The target is a CheW-like domain-containing protein from Campylobacterales.

Target sequence: MEDYIIFTIGDNYYALSVASIQRIIQVPSVTAIPNAHPMVEGMMSYEDRVIKVANFRAMMGMESFEESATGKSQKLLIYQTENAFFGIKVDQIEDIKSLDCSTLKHVDRLEANVSFVEMNGVIEIDDKLVNVIKSVTLPMKEREYNGNINGE

Starting minibinder sequence: MSSFEEKIIKKIENIADRIEEKGNKDIHQYYQAFYYIAILMNFSSKNDEKLLRLLKRILKIAKKLGFTSDVLVTVKYLIERLEKRMKEKKR

In silico complex, binder last:
């Protein structure tokens, strides 16, 4: 049993472990980065640091959030693990629930290597399908990719 | 009455509708659909005929949009797996 933050984009539900979320805040002013990867919204100042802000809708291939249509503002998850420190912009935070990961419906390897959101599985909670996330990574720019990843 | 299976099927249908209406070439939506299909195939064979129809619909959309080989290969692979399983069950 572990605690998970349940959040949305549109009517799609996702969960991330509370252990990987330092804080949930309102989305602050985000400074655009010229030529950034489409999944990277920009940068923000956070506790004396500058961190990137990921656009979760873009990572899932969804349309941009339309604030005028909902009258609601998005939220920011401060995602922090041993290997990651960035903000994840999502639509709404729904709940915090304790989940037993042994009950997830999951599949072994199925797809090509193109996802920056790794799934643990799917579970039904309160009549909603919730996609439980294992990890989130930020894509790199093409220039950074060539210099950093191919340094063999 | 919405069972787990019916909810998964609805999610797949919504993705298919979205990619068809929007002409969406973003592969992440296709792989989300494939993930749901694979989960349901592992869960039971009860919905195999419906899943086959959804896979063929997705294949048609992807071909019409001029999609990359990875999406086409994956959808064809899932169709073949499902057809083989359905054929073996009917004996």
């Amino acid at each position: 049993m572990e605690d998970y933050i349940i959040f949305t984009i549109g009517d799609n539900y996702y969960a991330l472990s509370v252990a990987s979320i330092q804080r949930i805040i309102q989305v602050p002013s985000v400074t655009a980065i010229p030529n950034a990867h489409p999944m990277v919204e920009g940068m923000m100042s956070y506790e004396d640091r500058v961190i990137k802000v990921a656009n979760f809708r873009a990572m899932m291939g969804m349309e941009s959030f339309e604030e005028s249509a909902t009258g609601k503002s998005q939220k920011l998850l401060i995602y922090q693990t041993e290997n990651a420190f960035f903000g994840i912009k999502v639509d709404q935070i729904e709940d915090i629930k304790s989940l037993d990961c042994s009950t997830l419906k999951h599949v072994d390897r199925l797809e090509a290597n193109v996802s920056f959101v790794e799934m643990n599985g799917v579970i039904e909670i309160d009549d909603k399908l919730v996609n439980v996330i294992k990890s989130v990574t930020l894509p790199m720019k093409e220039r950074e990719y060539n210099g950093n990843i191919n340094g063999e | 009455m919405s069972s787990f299976e019916e909810k998964i099927i609805k999610k797949i249908e919504n993705i298919a509708d979205r990619i068809e209406e929007k002409g969406n070439k973003d592969i992440h939506q296709y792989y989300q659909a494939f993930y749901y299909i694979a989960i349901l195939m592992n869960f039971s064979s009860k919905n195999d005929e419906k899943l086959l129809r959804l896979l063929k619909r997705i294949l048609k959309i992807a071909k019409k949009l001029g999609f990359t080989s990875d999406v086409l290969v994956t959808v064809k692979y899932l169709i073949e797996r499902l057809e083989k399983r359905m054929k073996e069950k009917k004996r």

All structures and changes in binding described here come from a computational model that assesses predicted interfaces, and none has been measured.

The first mutant carries K7->A + D26->Q. In the starting binder, K7 on helix 1 lies against target E124, D127 and L129 and forms a salt bridge with E124, while the loop residue D26 touches target G61. The pair yields a binder predicted to grip the target far less firmly than its parent, the starting design, which is kept. No reliable bound arrangement emerges. Loss of the salt bridge is a plausible cause, although the effects of the two changes cannot be separated.

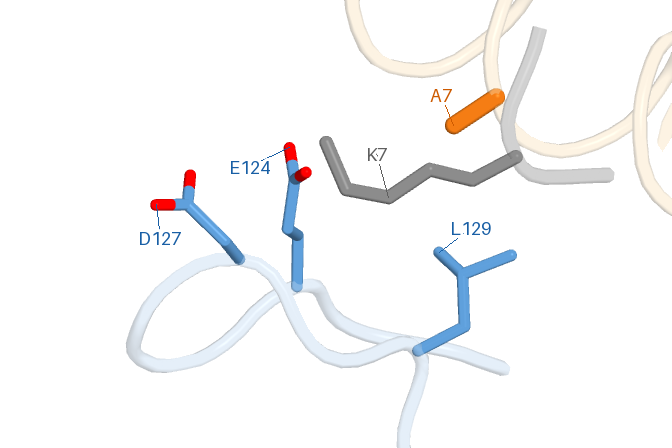
Binder change K7->A beside target E124, D127 and L129, with the old side chain in gray, the new one in orange and target residues in blue. Throughout, dashed lines are the polar contacts of just the one model drawn; a bond that most other predictions lack is treated as absent in the text.

A38->Y enlarges a helix 2 residue that rests on target V107 and L110. Modeling suggests that the binder loses affinity, and the change is dropped. The tyrosine keeps V107 but trades L110 for target D108; elsewhere, binder Y35 gains a hydrogen bond to target N131 and binder K7 loses its packing against target E124. The bulky ring may force the binder to sit less favorably.

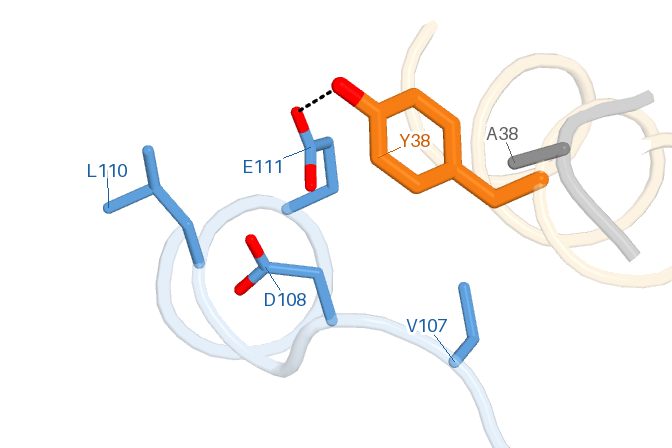
Binder change A38->Y with target V107, D108, L110 and E111.

F34->Q puts a polar amide in place of a helix 2 ring that only grazes target L110. With this change, the complex is expected to form much less readily, so F34 stays. The model cannot place the mutant with confidence, and so marginal a contact does not explain so large a loss.

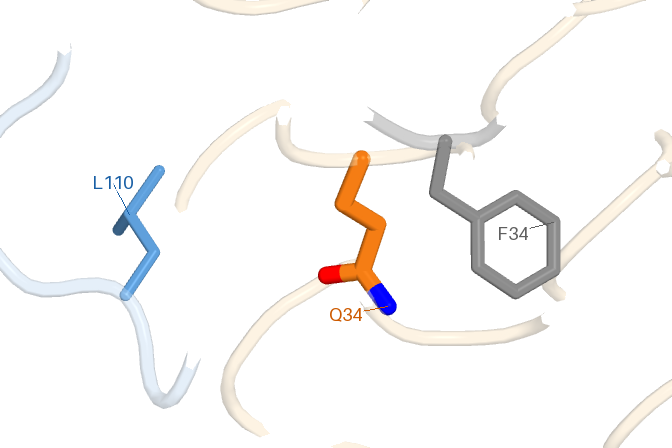
Binder change F34->Q near target L110.

On helix 1, F4->Y adds a hydroxyl to a ring that packs against target K105 and L129. The resulting binder has a far weaker predicted hold on the target, and the parent stands. With no dependable structure for the mutant, one can only infer that the site has little room for the hydroxyl or offers it no hydrogen-bonding partner.

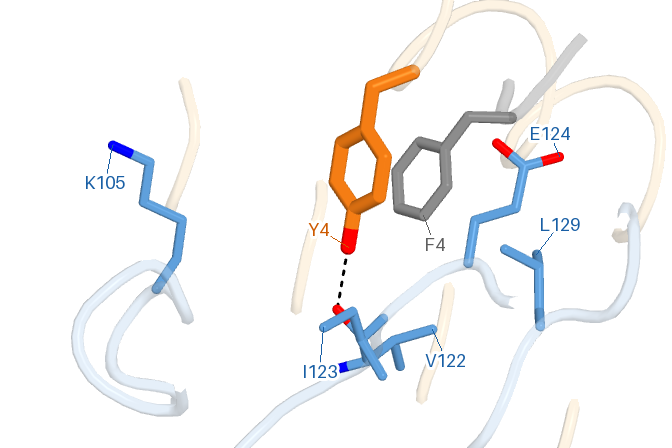
Binder change F4->Y among target K105, V122, E124 and L129.

A38->D places a carboxylate where the binder's alanine meets target V107 and L110. Modeling indicates a large loss of affinity, and alanine is retained. No convincing binding mode is found. A charge is probably costly to bury against these nonpolar residues; together with the tyrosine result, this suggests a site suited to a small, uncharged side chain.

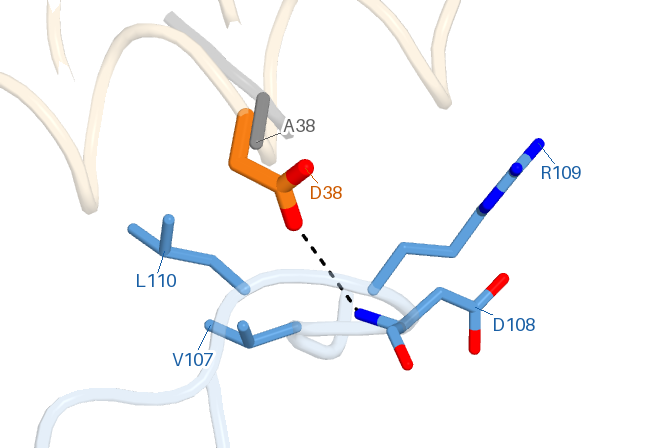
Binder change A38->D beside target V107, D108, R109 and L110.

I8->V removes one carbon from a helix 1 side chain in contact with target L129. If the binder undergoes this change, its complex is predicted to form more readily, and the mutant becomes the parent. Valine still touches L129, so the contacts alone do not account for the gain. The shorter side chain may simply let the helix settle more comfortably.

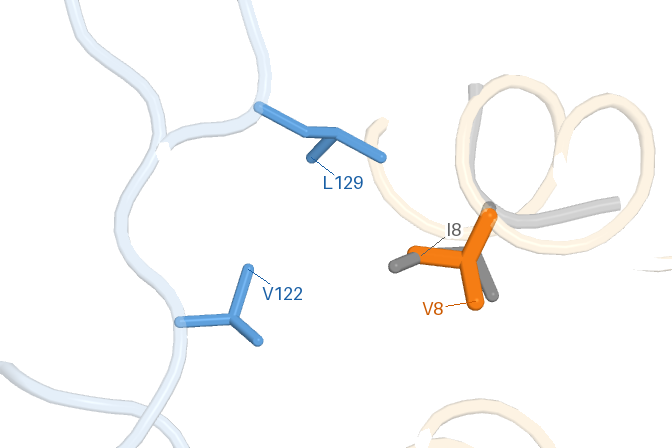
Binder change I8->V with target V122 and L129.

Y35->T + R81->H alters two helices. Binder Y35, on helix 2, packs against target V107 and M119 and hydrogen-bonds to the backbone of target G121, whereas R81, on helix 4, has no persistent partner on the target. The mutant is computed to grip far less firmly than the parent and is discarded. Its position on the target is unresolved. Threonine is probably too short to replace the ring, though the change at position 81 may contribute.

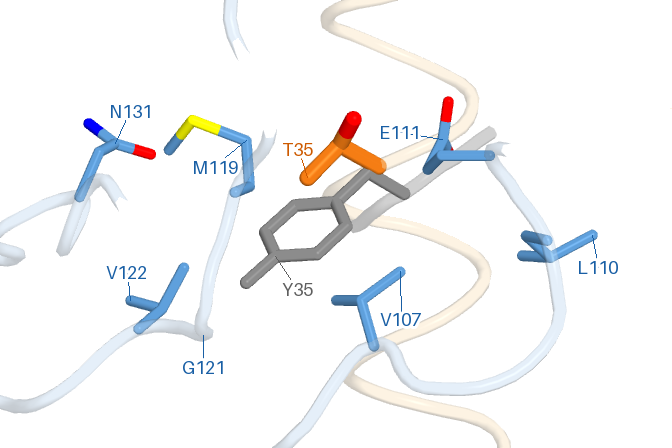
Binder change Y35->T among target V107, M119, G121, V122 and N131.

In K22->H + Q29->L, the binder's helix 1 lysine starts out in a salt bridge with target E63, and its helix 2 glutamine hydrogen-bonds to the backbone of target M60 while touching G61. According to the model, affinity falls sharply, and neither change is kept. No trustworthy complex is obtained. Histidine is mostly neutral and a leucine side chain cannot form hydrogen bonds, so the loss of either polar link, or both, could be responsible.

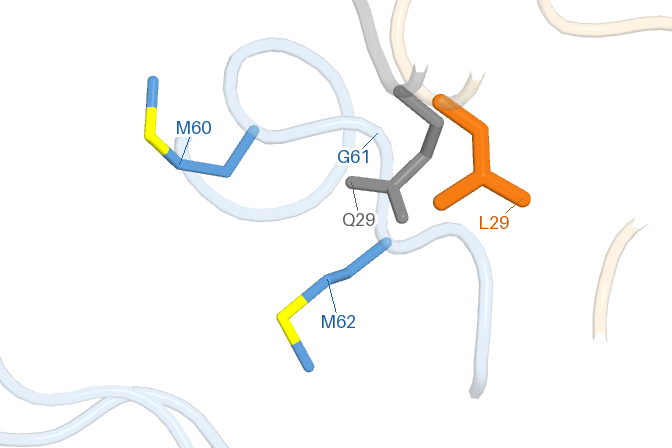
Binder change Q29->L beside target M60, G61 and M62.

Y35->F takes the hydroxyl from the binder residue that lies on target V107 and M119 and bonds to the backbone of G121. The complex is expected to form about as readily as before, and the parent keeps its tyrosine. Phenylalanine packs against target M119, G121 and V122 without the hydrogen bond, which suggests that the ring supplies most of what this position contributes.

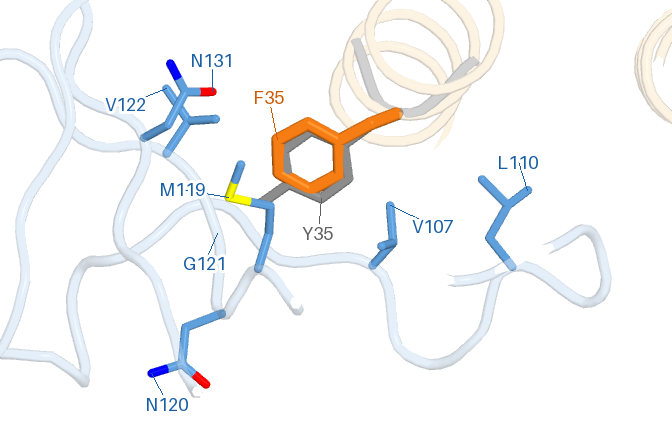
Binder change Y35->F with target V107, M119, G121 and V122.

H28->P + N42->K changes opposite ends of helix 2. Binder H28 contacts target M39, M59 and M60, while binder N42 only brushes target H106 and V107. Together the changes yield a binder predicted to grip more firmly, and both pass into the new parent. Proline rests on target M59, M60 and G61, and lysine packs against V107 and hydrogen-bonds to the backbone of H106. Binder Y35 also switches its hydrogen bond from target G121 to H106. Proline is often tolerated in the first turn of a helix and lysine reaches farther than asparagine, so either could help, but this mutant does not apportion the credit.

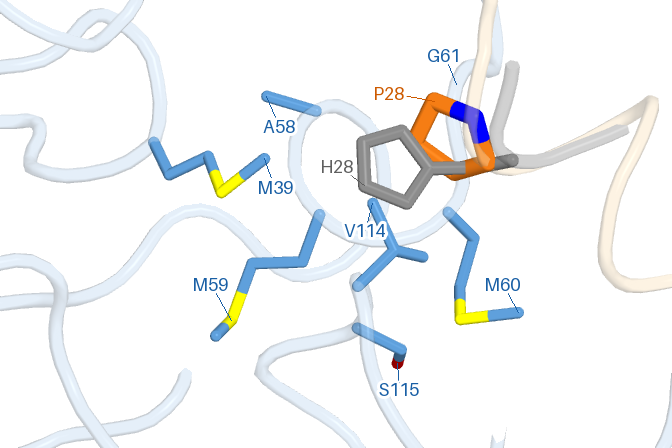
Binder change H28->P near target M39, M59, M60, G61 and S115.

Y36->R replaces a helix 2 tyrosine that lies against target L129 and N131 and hydrogen-bonds to the latter. Modeling suggests that the binder loses much of its affinity, and the parent is unchanged. The mutant has no well-defined placement. A flexible, charged side chain is presumably a poor substitute for a flat ring on these target strands.

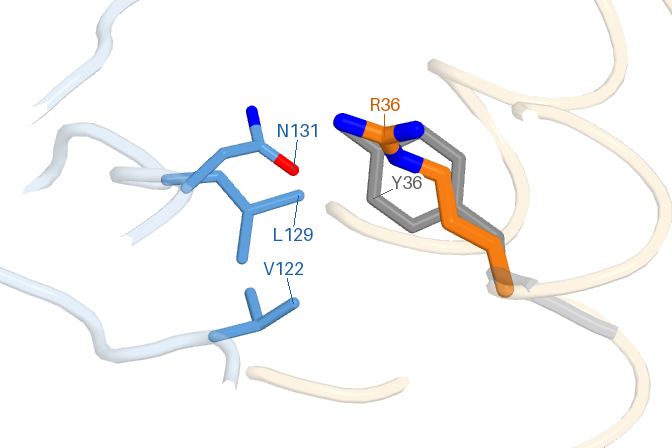
Binder change Y36->R, with the mutant laid onto the parent's pose, beside target V122, L129 and N131.

Y35->H puts a smaller, more polar ring where the binder's tyrosine now bonds to target H106 and covers V107, M119 and V122. After this change the complex is predicted to form far less readily, so tyrosine remains. Histidine makes only glancing contact with target V107, M119, G121 and V122, and binder Y36 shifts its packing from target L129 and N131 to V122. Since phenylalanine is tolerated, the patch appears to need a large hydrophobic ring.

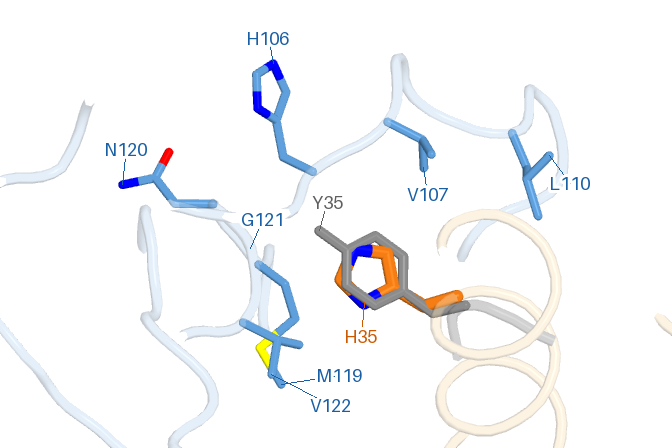
Binder change Y35->H among target H106, V107, M119, G121 and V122.

Q32->M exchanges a helix 2 amide, hydrogen-bonded to target N131, for a nonpolar side chain of similar length. This gives a binder with a firmer predicted grip, which becomes the parent. Methionine lies against target V114 and M119, while binder P28 gains contact with target S115 and the hydrogen bond of binder Y35 returns from target H106 to G121. Covering the hydrophobic pair probably repays the loss of the bond to N131.

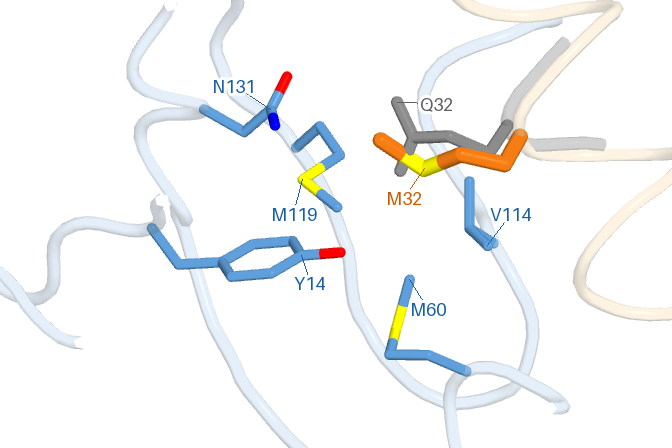
Binder change Q32->M with target Y14, M60, V114, M119 and N131.

F43->S removes a helix 2 ring that leans on target K105. In the model, the binder retains about the same affinity, and the change is not adopted. Serine scarcely reaches K105, but binder I39 now packs against that lysine and binder K7 gains a salt bridge with target D127. The ring's contact seems either minor or easily replaced.

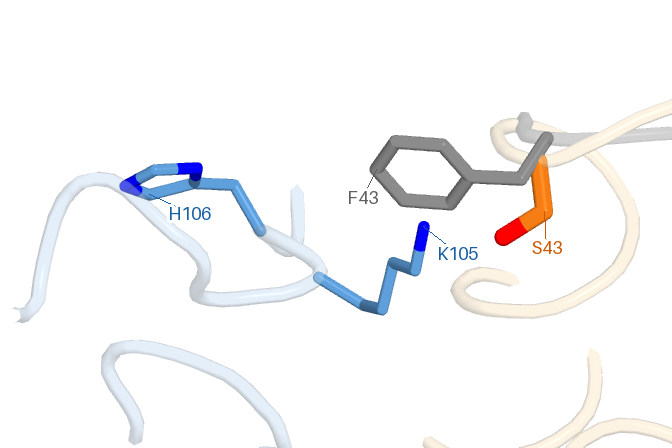
Binder change F43->S beside target K105 and H106.

F4->N introduces a short polar residue where the binder's phenylalanine now contacts target K105, V122 and L129. The complex is then expected to form much less readily, and F4 is retained. Asparagine only skims target E124 and L129, and nearby binder K7 loses its packing against both. Taken with the tyrosine mutant, this points to a wholly nonpolar ring as an anchor for this end of helix 1.

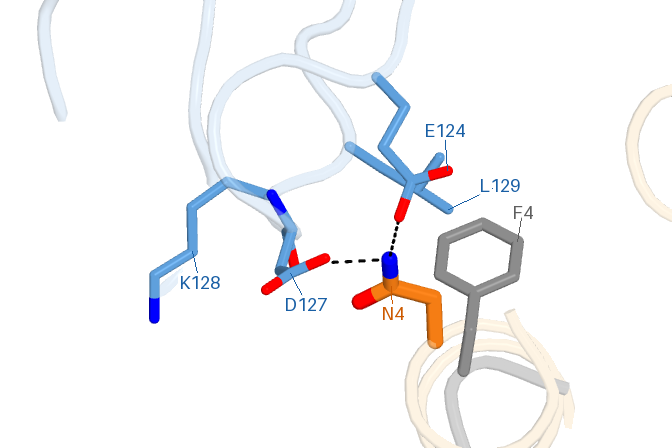
Binder change F4->N, with the parent laid onto the mutant's pose, near target E124, D127, K128 and L129.

V8->A further shortens the binder side chain that meets target L129. The mutant is predicted to hold the target about as firmly as the parent, which keeps valine. Alanine hardly contacts L129, and the binder shifts: its M32 moves from target V114 to M60, and its Q29 reaches target M62. These adjustments may offset the lost packing, so bulk at position 8 appears unnecessary.

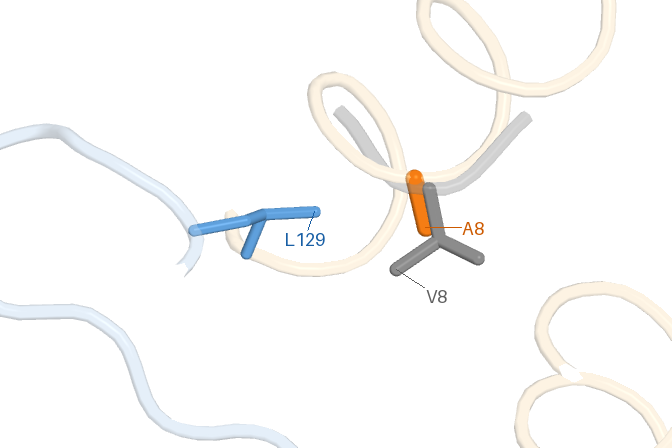
Binder change V8->A next to target L129.

P28->V substitutes a branched side chain for the binder proline that sits on target M59, M60, G61 and S115. Modeling points to a loss of affinity, and proline stays. Valine keeps only M60 and S115, while binder Y31 loses target V114 and binder K42 its packing against target D108. Hydrophobicity alone seems insufficient here, and proline's compact shape may matter.

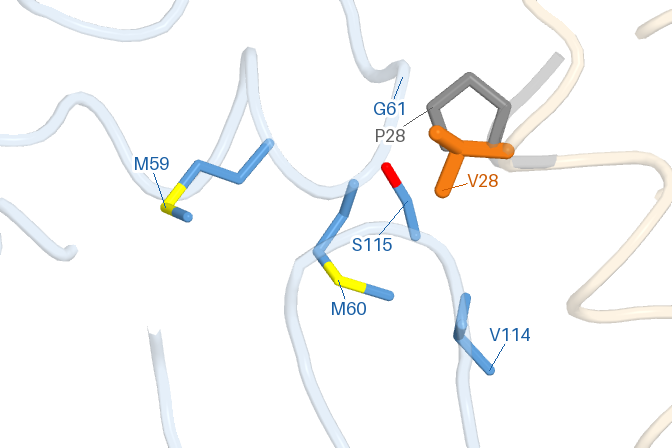
Binder change P28->V with target M59, M60, G61, V114 and S115.

P28->K puts a long, charged residue in place of the same proline, again at target M59, M60, G61 and S115. With lysine, the complex is predicted to form less readily, and the parent is retained. Lysine preserves all these contacts and adds target M39, but packing is lost between binder Y36 and target V122 and between binder K42 and target D108. A flexible, charged chain probably suits this methionine-rich patch less well than a rigid ring.

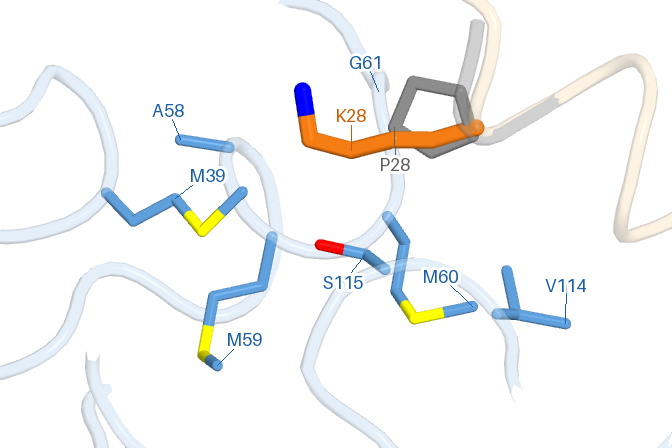
Binder change P28->K among target M39, M59, M60, G61 and S115.

The best design overall carries I8->V + H28->P + Q32->M + N42->K. Its interface is modeled with confidence, and its predicted binding is far stronger than that of the starting design.

Final minibinder sequence: MSSFEEKVIKKIENIADRIEEKGNKDIPQYYMAFYYIAILMKFSSKNDEKLLRLLKRILKIAKKLGFTSDVLVTVKYLIERLEKRMKEKKR

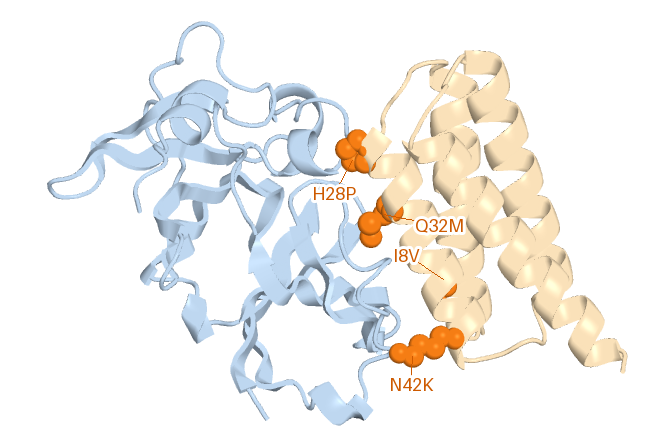
The whole final complex, with the target in pale blue, the binder in pale orange and side chains that differ from the start as orange spheres.

For this target, the predictions favor a binder that covers the strand residues M119, V122, L129 and N131 with well-fitted, largely hydrophobic side chains. On the binder, this means phenylalanine at position 4, tyrosine or phenylalanine at 35, tyrosine at 36, and methionine at 32, which also reaches target V114. Compact residues are preferred around these anchors: valine or alanine at 8, alanine at 38, and proline at 28 against target M59 and M60. Position 43 tolerates serine, whereas F34 is best kept despite its marginal contact.

The favored design also pairs binder K7, K22 and K42 with target E124, E63 and D108, respectively, and bonds binder Q29 to the backbone of target M60, although each of these positions is changed only alongside another. The predictions argue against smaller polar or charged replacements for the aromatic anchors, a hydroxyl on the ring at position 4, bulk or negative charge at 38, and valine or lysine in place of the proline at 28.